# Mutating a minibinder against a bacterial DNA helicase

The starting design is a helical, 94-residue minibinder: ESILELSRKALRILKSKKPSKKALKEFIKVFKKIEKEFKKAGKPLKLIIRQHVITIRFYAKRMKRKPRLYKRSAKIAIKVLEKLIKVLELAEKQ

Its target is an ATP-dependent DNA helicase sequence from candidate-phyla bacteria: MKESEKIEFKKSPGEWKEIVETVCAFANTEGGKSYIGVSNSGKILGTNIGKSTIEDLTNKIVNNTEPKVYPKISTEKIENKDVIVIDVAKSVTNLFLPLEDHLIPLLQKHSSGLNT

This is the structural model for those sequences.
């Protein structure tokens, strides 16, 4: 497989911080897909997909984006190996940010007056 | 230098130079200055431009880590930089 402006490869779900950054960038630009279980060169590695793997990855993306991004996550078999596919639609608003230490206080100050 | 001046400089580097390690290094140097000024900016400006800065950072990382995607990543970074510059020009009129 080959990467493009709308396609990103990750080796495993353990790269969830980079997956969150990719999800936000795709949502803020033209949309795209992340393939989990593919090397940087496009070699199909596969990944272990347990009963909770998709749910855990979904939760990491949802809980680490602001506003929350709800991507479509599915599985595919490629070369008889399991690959996770994260499909991110282009956002109309361009408001999705990864929650990082240097940005979290700014977002919290902006919104905290509404709930307390 | 202001974030606006630095952003115009970053845009010129990406638009006027062919892909090279030198052009990328120069762009990254300027973009680090943009990030420094962004951190010092007041809250109203930060809220307006934060998504542009973070998105450009992603494509800057891609240009470094994925040379095959350099041209495509630079094209997207150029579009986001152009939007950032327009937002900053509007903010300066206030």
């Amino acid at each position: 497989m080959k990467e493009s402006e709308k396609i990103e490869f990750k080796k495993s779900p353990g790269e969830w911080k980079e997956i969150v950054e990719t999800v936000c960038a795709f949502a803020n630009t033209e949309g795209g897909k992340s393939y989990i279980g593919v090397s940087n060169s496009g070699k199909i590695l596969g990944t272990n997909i347990g009963k909770s793997t998709i749910e855990d990855l979904t939760n990491k993306i949802v809980n680490n984006t602001e506003p929350k991004v709800y991507p479509k996550i599915s599985t595919e078999k490629i070369e008889n190996k399991d690959v996770i596919v994260i499909d991110v639609a282009k956002s109309v608003t361009n408001l999705f940010l990864p929650l990082e230490d240097h940005l979290i206080p700014l977002l919290q100050k902006h919104s905290s007056g509404l709930n307390t | 230098e202001s974030i606006l001046e630095l952003s115009r400089k970053a845009l010129r580097i990406l638009k006027s130079k062919k892909p090279s390690k030198k052009a990328l290094k120069e762009f990254i140097k300027v973009f680090k200055k943009i990030e420094k000024e962004f951190k010092k900016a007041g809250k109203p400006l930060k809220l307006i431009i934060r998504q542009h800065v973070i998105t450009i950072r992603f494509y800057a990382k891609r240009m470094k880590r994925k040379p095959r995607l350099y041209k495509r990543s630079a094209k997207i970074a150029i579009k986001v930089l152009e939007k950032l510059i327009k937002v900053l020009e509007l903010a300066e009129k206030q």

On binder helix 3, F58 rests against target E21, T22 and A25, Y59 hydrogen-bonds to target T29, and R62 reaches target E8 and the nearby backbone. Helix 4 lies along target E3, S4 and E5. All structures and outcomes here come from computer prediction, not laboratory measurement.

Each variant is compared with the working design, the best so far, whose mutations carry forward.

## 1. F58W and R62Y

Q: How do two new aromatic side chains fare?

A: The variant ranks lower. It has no reliable placement, leaving the fate of F58's packing and R62's salt bridge to target E8 unclear.

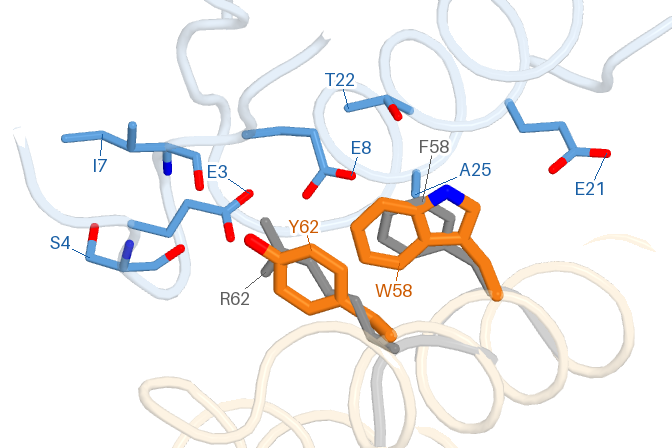
F58W and R62Y are laid onto the earlier pose near target E8, E21 and A25, with old side chains gray, new ones orange and target residues blue. The close-ups each come from a single predicted structure, whose polar contacts are dashed; a bond that most other predictions lack is treated as absent in the text.

## 2. R62K and I76V

Q: What follows from two conservative substitutions?

A: The modelled interface improves greatly, making this the working design. In a shifted pose, K62 forms salt bridges with target E3 and E8, where arginine pairs with E8 alone, and keeps hydrogen bonds to the target backbone at S4 and I7. Lysine's compact charged tip may fit this acidic site better. V76 also adds packing against target T29, and F58 against target F26.

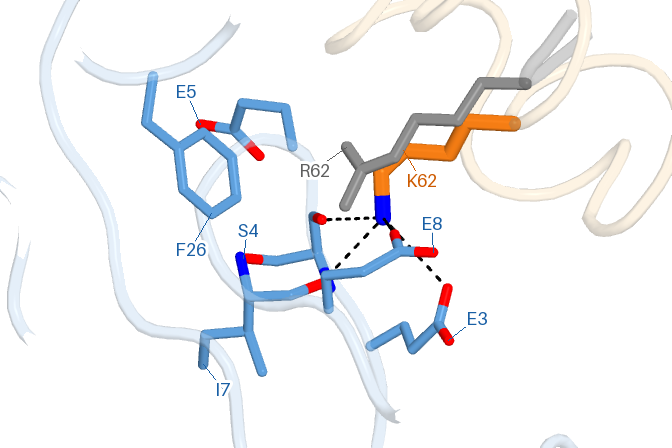
R62K is shown among target E3, S4, I7 and E8.

## 3. I54M and S73L

Q: What do methionine and leucine do here?

A: The variant ranks far lower. The binder sits differently, with residue 54 trading target L107 for L114 and residue 73 losing a faint contact with target E5. Neither mutation can be singled out.

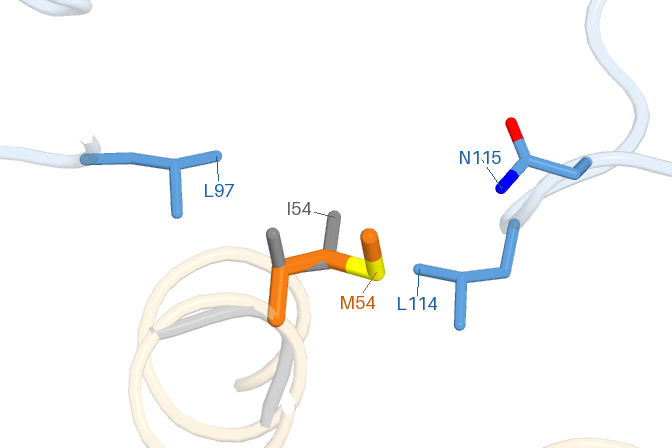
I54M appears near target L97 and L114, with the old binder laid onto the new pose.

## 4. I48L and K61P

Q: How does helix 3 respond to this pair?

A: The modelled interface deteriorates sharply. In a different pose, I48's packing against target I104 and K61's salt bridge to target E21 disappear. Proline lacks a backbone amide hydrogen and may disrupt the helix.

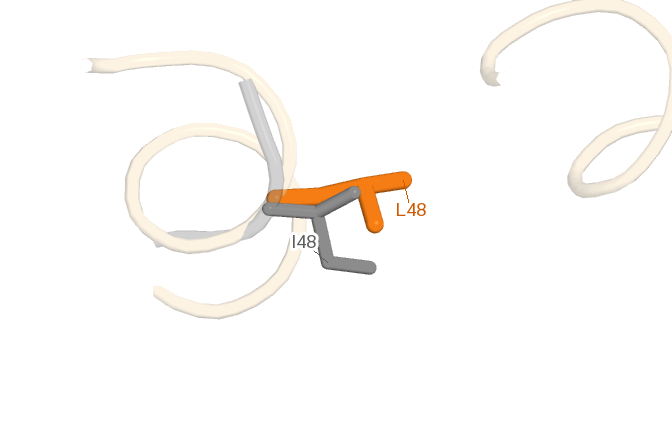
I48L is shown with the old binder laid onto the new pose and no target residue close enough to draw.

## 5. Y59N and L69R

Q: What happens when two packing residues become more polar?

A: The design ranks far lower, with no dependable pose. Y59 normally contacts target E5 and T29, and L69 lies against target E3 and S4. Asparagine may be too small to replace the ring.

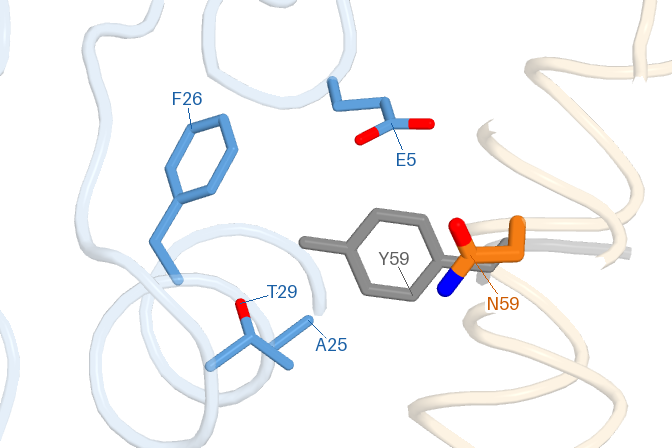
Y59N is shown with target E5, F26 and T29.

## 6. L47E and K83R

Q: Do these peripheral positions matter?

A: Together the mutations rank far lower. As the pose shifts, residue 47 begins grazing target L103 and P105, residue 83 leaves target F96, and V76 loses target E5. These small changes do not readily explain the drop.

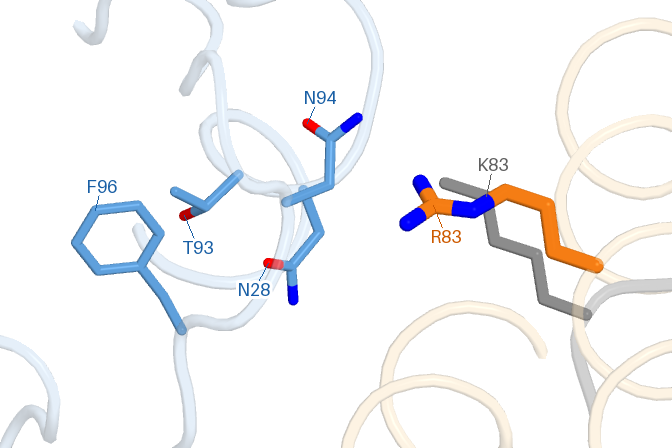
K83R appears near target N28, N94 and F96.

## 7. I54V and K62R

Q: What comes of trimming position 54 and restoring arginine?

A: The modelled interface deteriorates greatly. V54 loses target L107, while R62 keeps target E8 but loses E3. The shift also takes F58 off target E8 and F26. This fits a preference for lysine, although valine may contribute.

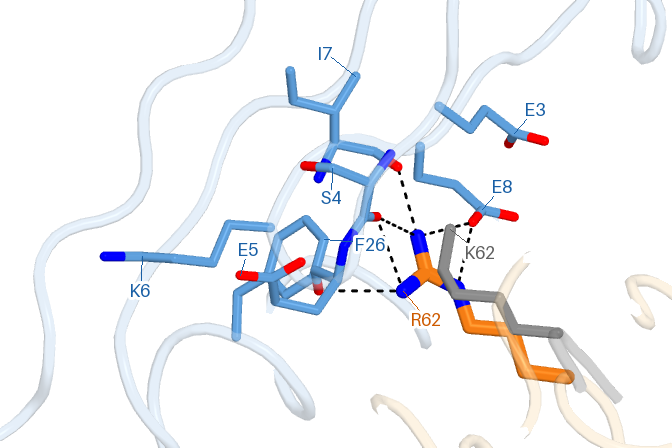
K62R is shown beside target E3, S4, I7 and E8.

## 8. I54L and K83E

Q: How does an isomer swap fare alongside a charge reversal?

A: It ranks far lower. Residue 54 moves from target L107 to P98, E83 lacks lysine's light contact with target F96, and Y59 stops packing against target E5. Added negative charge may be unwelcome near this acidic target face.

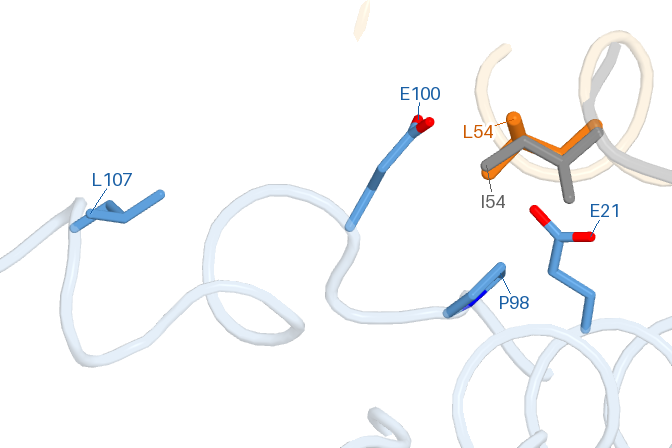
I54L appears among target E21, P98 and L107.

## 9. R65K and R68Q

Q: What is the effect of replacing two arginines?

A: The modelled interface deteriorates sharply. The pose shifts, though K65 preserves contacts with target E3, E8 and N40. Q68 loses arginine's hydrogen bond to the target E3 backbone, a plausible but unisolated cause.

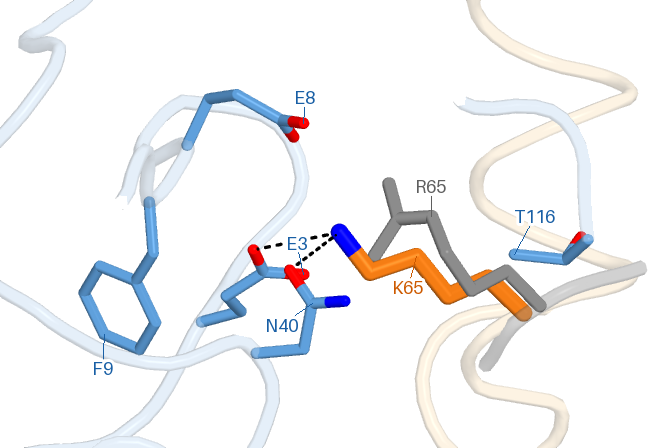
R65K is shown near target E3, E8 and N40, with the old binder laid onto the new pose.

## 10. R57S and K62R

Q: What if arginine leaves one position and enters another?

A: The variant ranks far lower. S57 loses the salt bridge to target E21. In a different pose, R62 contacts that glutamate instead, abandoning lysine's network around target E3 and E8.

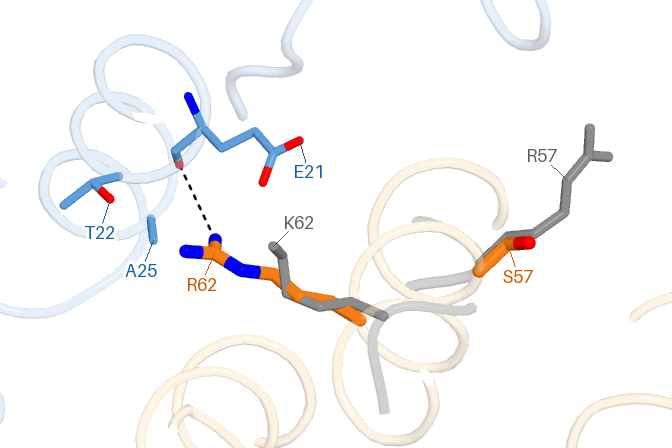
K62R and R57S appear near target E21, T22 and A25, with the old binder laid onto the new pose.

## 11. F58L and K79Y

Q: How does removing one ring and adding another turn out?

A: The result ranks far lower and cannot be placed reliably. Leucine may underfill F58's site against target E8, T22, A25 and F26, and tyrosine cannot reproduce K79's salt bridge to target E30.

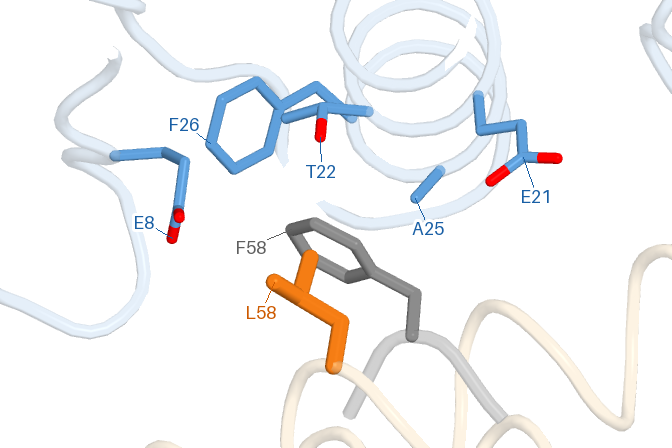
F58L is shown with target E8, T22, A25 and F26.

## 12. F58Y and K66Y

Q: What do two tyrosines bring?

A: The modelled interface deteriorates greatly. In a different pose, Y58 leaves phenylalanine's site, hydrogen-bonding to target E21 and E100 and lying against L97, P98 and L103. Binder residue 66 loses target N40.

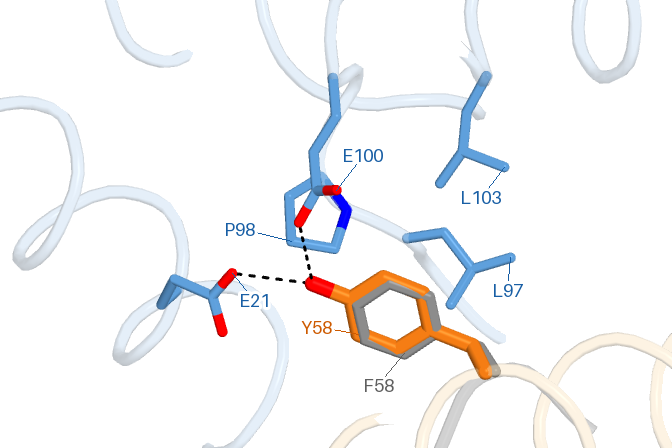
F58Y appears near target E21, P98 and E100, with the old binder laid onto the new pose.

## 13. P44E and F58Y

Q: How does F58Y fare with another partner?

A: This pair ranks lower. Residue 44 makes no lasting contact before or after, while Y58 again moves to target L97 and P98. The repeated displacement suggests that phenylalanine's site accommodates a hydroxyl poorly.

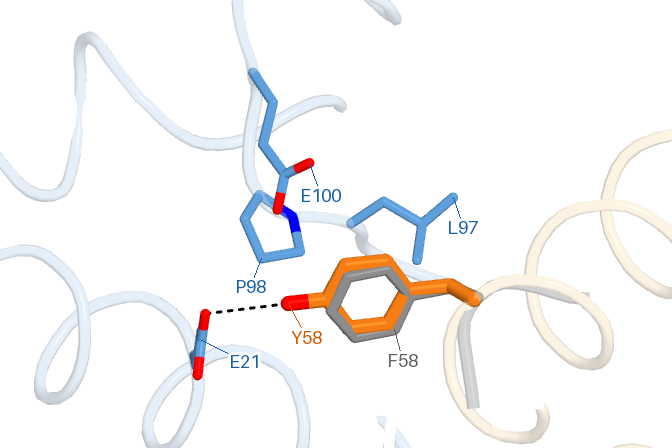
F58Y is shown beside target L97 and P98, with the old binder laid onto the new pose.

## 14. Q51G and Y59F

Q: What does removing two polar groups do?

A: The modelled interface improves, and both mutations join the working design. F59 gives up tyrosine's hydrogen bonds but packs against target E5 and T29, suggesting the ring is sufficient. G51, like glutamine, only grazes the target. A shift brings binder H52 onto target L95 and binder I54 onto target P98. Either mutation could be responsible.

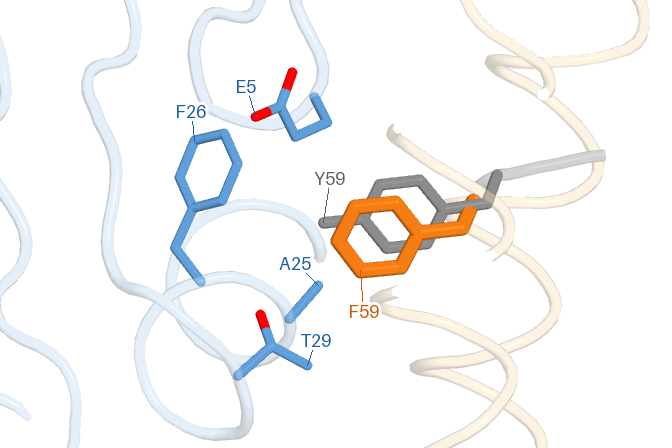
Y59F appears among target E5, F26 and T29.

## 15. K43F and R65Y

Q: What happens when aromatics replace two positive charges?

A: The design ranks far lower. F43 gains target L106, but Y65 loses the salt bridges to target E3 and E8, and K62 loses its own to E3. The lost charge pairing probably outweighs the added contacts.

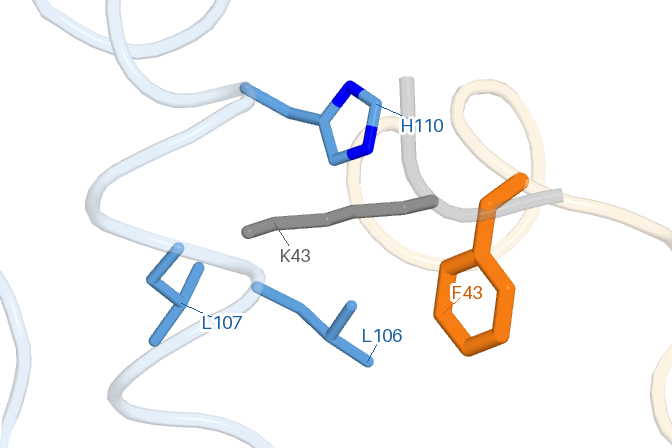
K43F is shown near target L106, L107 and H110.

## 16. R50F and L69N

Q: What if one site becomes nonpolar and another polar?

A: The ranking is essentially unchanged, so the working design stays. F50 keeps target L97 and L103 and adds P98 and E100, while N69 loses target E3 and S4. Gain and loss may cancel.

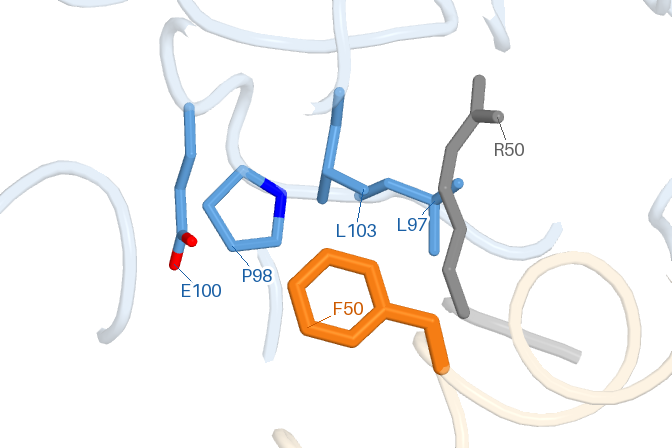
R50F appears with target L97, P98, E100 and L103.

## 17. K18L and I54M

Q: How does I54M fare alongside a loop mutation?

A: The variant ranks higher and becomes the working design. Residue 18 has no stable target contact either way, and M54 exchanges packing against target P98 for a light brush with E21. The contacts do not explain the gain.

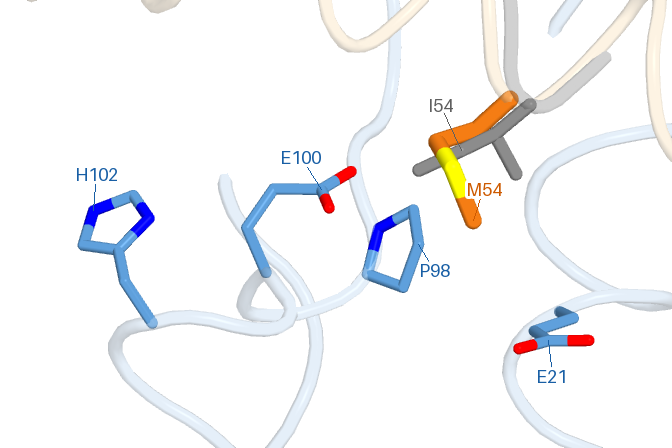
I54M is shown near target E21, P98 and E100.

## 18. H52N and T55N

Q: What do two asparagines do on helix 3?

A: The modelled interface deteriorates sharply. N52 loses histidine's packing against target L95. N55 keeps a hydrogen bond to target N28 but loses A25, perhaps for want of threonine's methyl group.

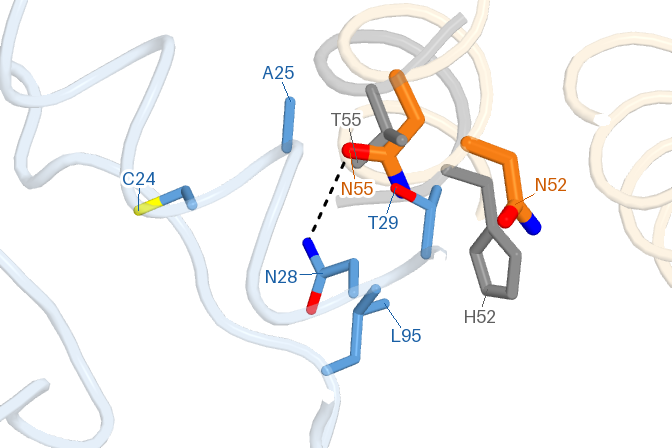
T55N and H52N appear beside target A25, N28 and L95.

## What this target wants

The best design, variant 17, carries K18L, Q51G, I54M, Y59F, R62K and I76V, and ranks far higher than the start: ESILELSRKALRILKSKLPSKKALKEFIKVFKKIEKEFKKAGKPLKLIIRGHVMTIRFFAKKMKRKPRLYKRSAKVAIKVLEKLIKVLELAEKQ

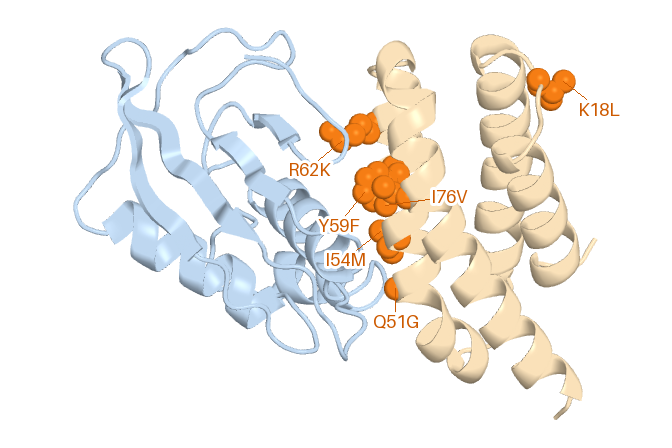
The final complex shows the target in pale blue, the binder in pale orange and side chains changed from the start as orange spheres.

The predictions favor positive charge facing the target's glutamates: binder K62 and R65 at target E3 and E8, R68 at the target E3 backbone, and K79 at target E30. At position 62, lysine appears preferable to arginine.

They also favor nonpolar packing: binder F58 against target T22, A25 and F26, F59 against target E5 and T29, and V76 against target T29 and E30. Alongside, T55 combines packing on target A25 with a hydrogen bond to N28, and H52 covers target L95.

The predictions argue against replacing F58, removing the ring at 59, neutralizing 65 or 68, or putting proline within helix 3. Position 54 gives mixed results depending on context. Because every variant pairs two mutations, these single-position preferences remain inferences.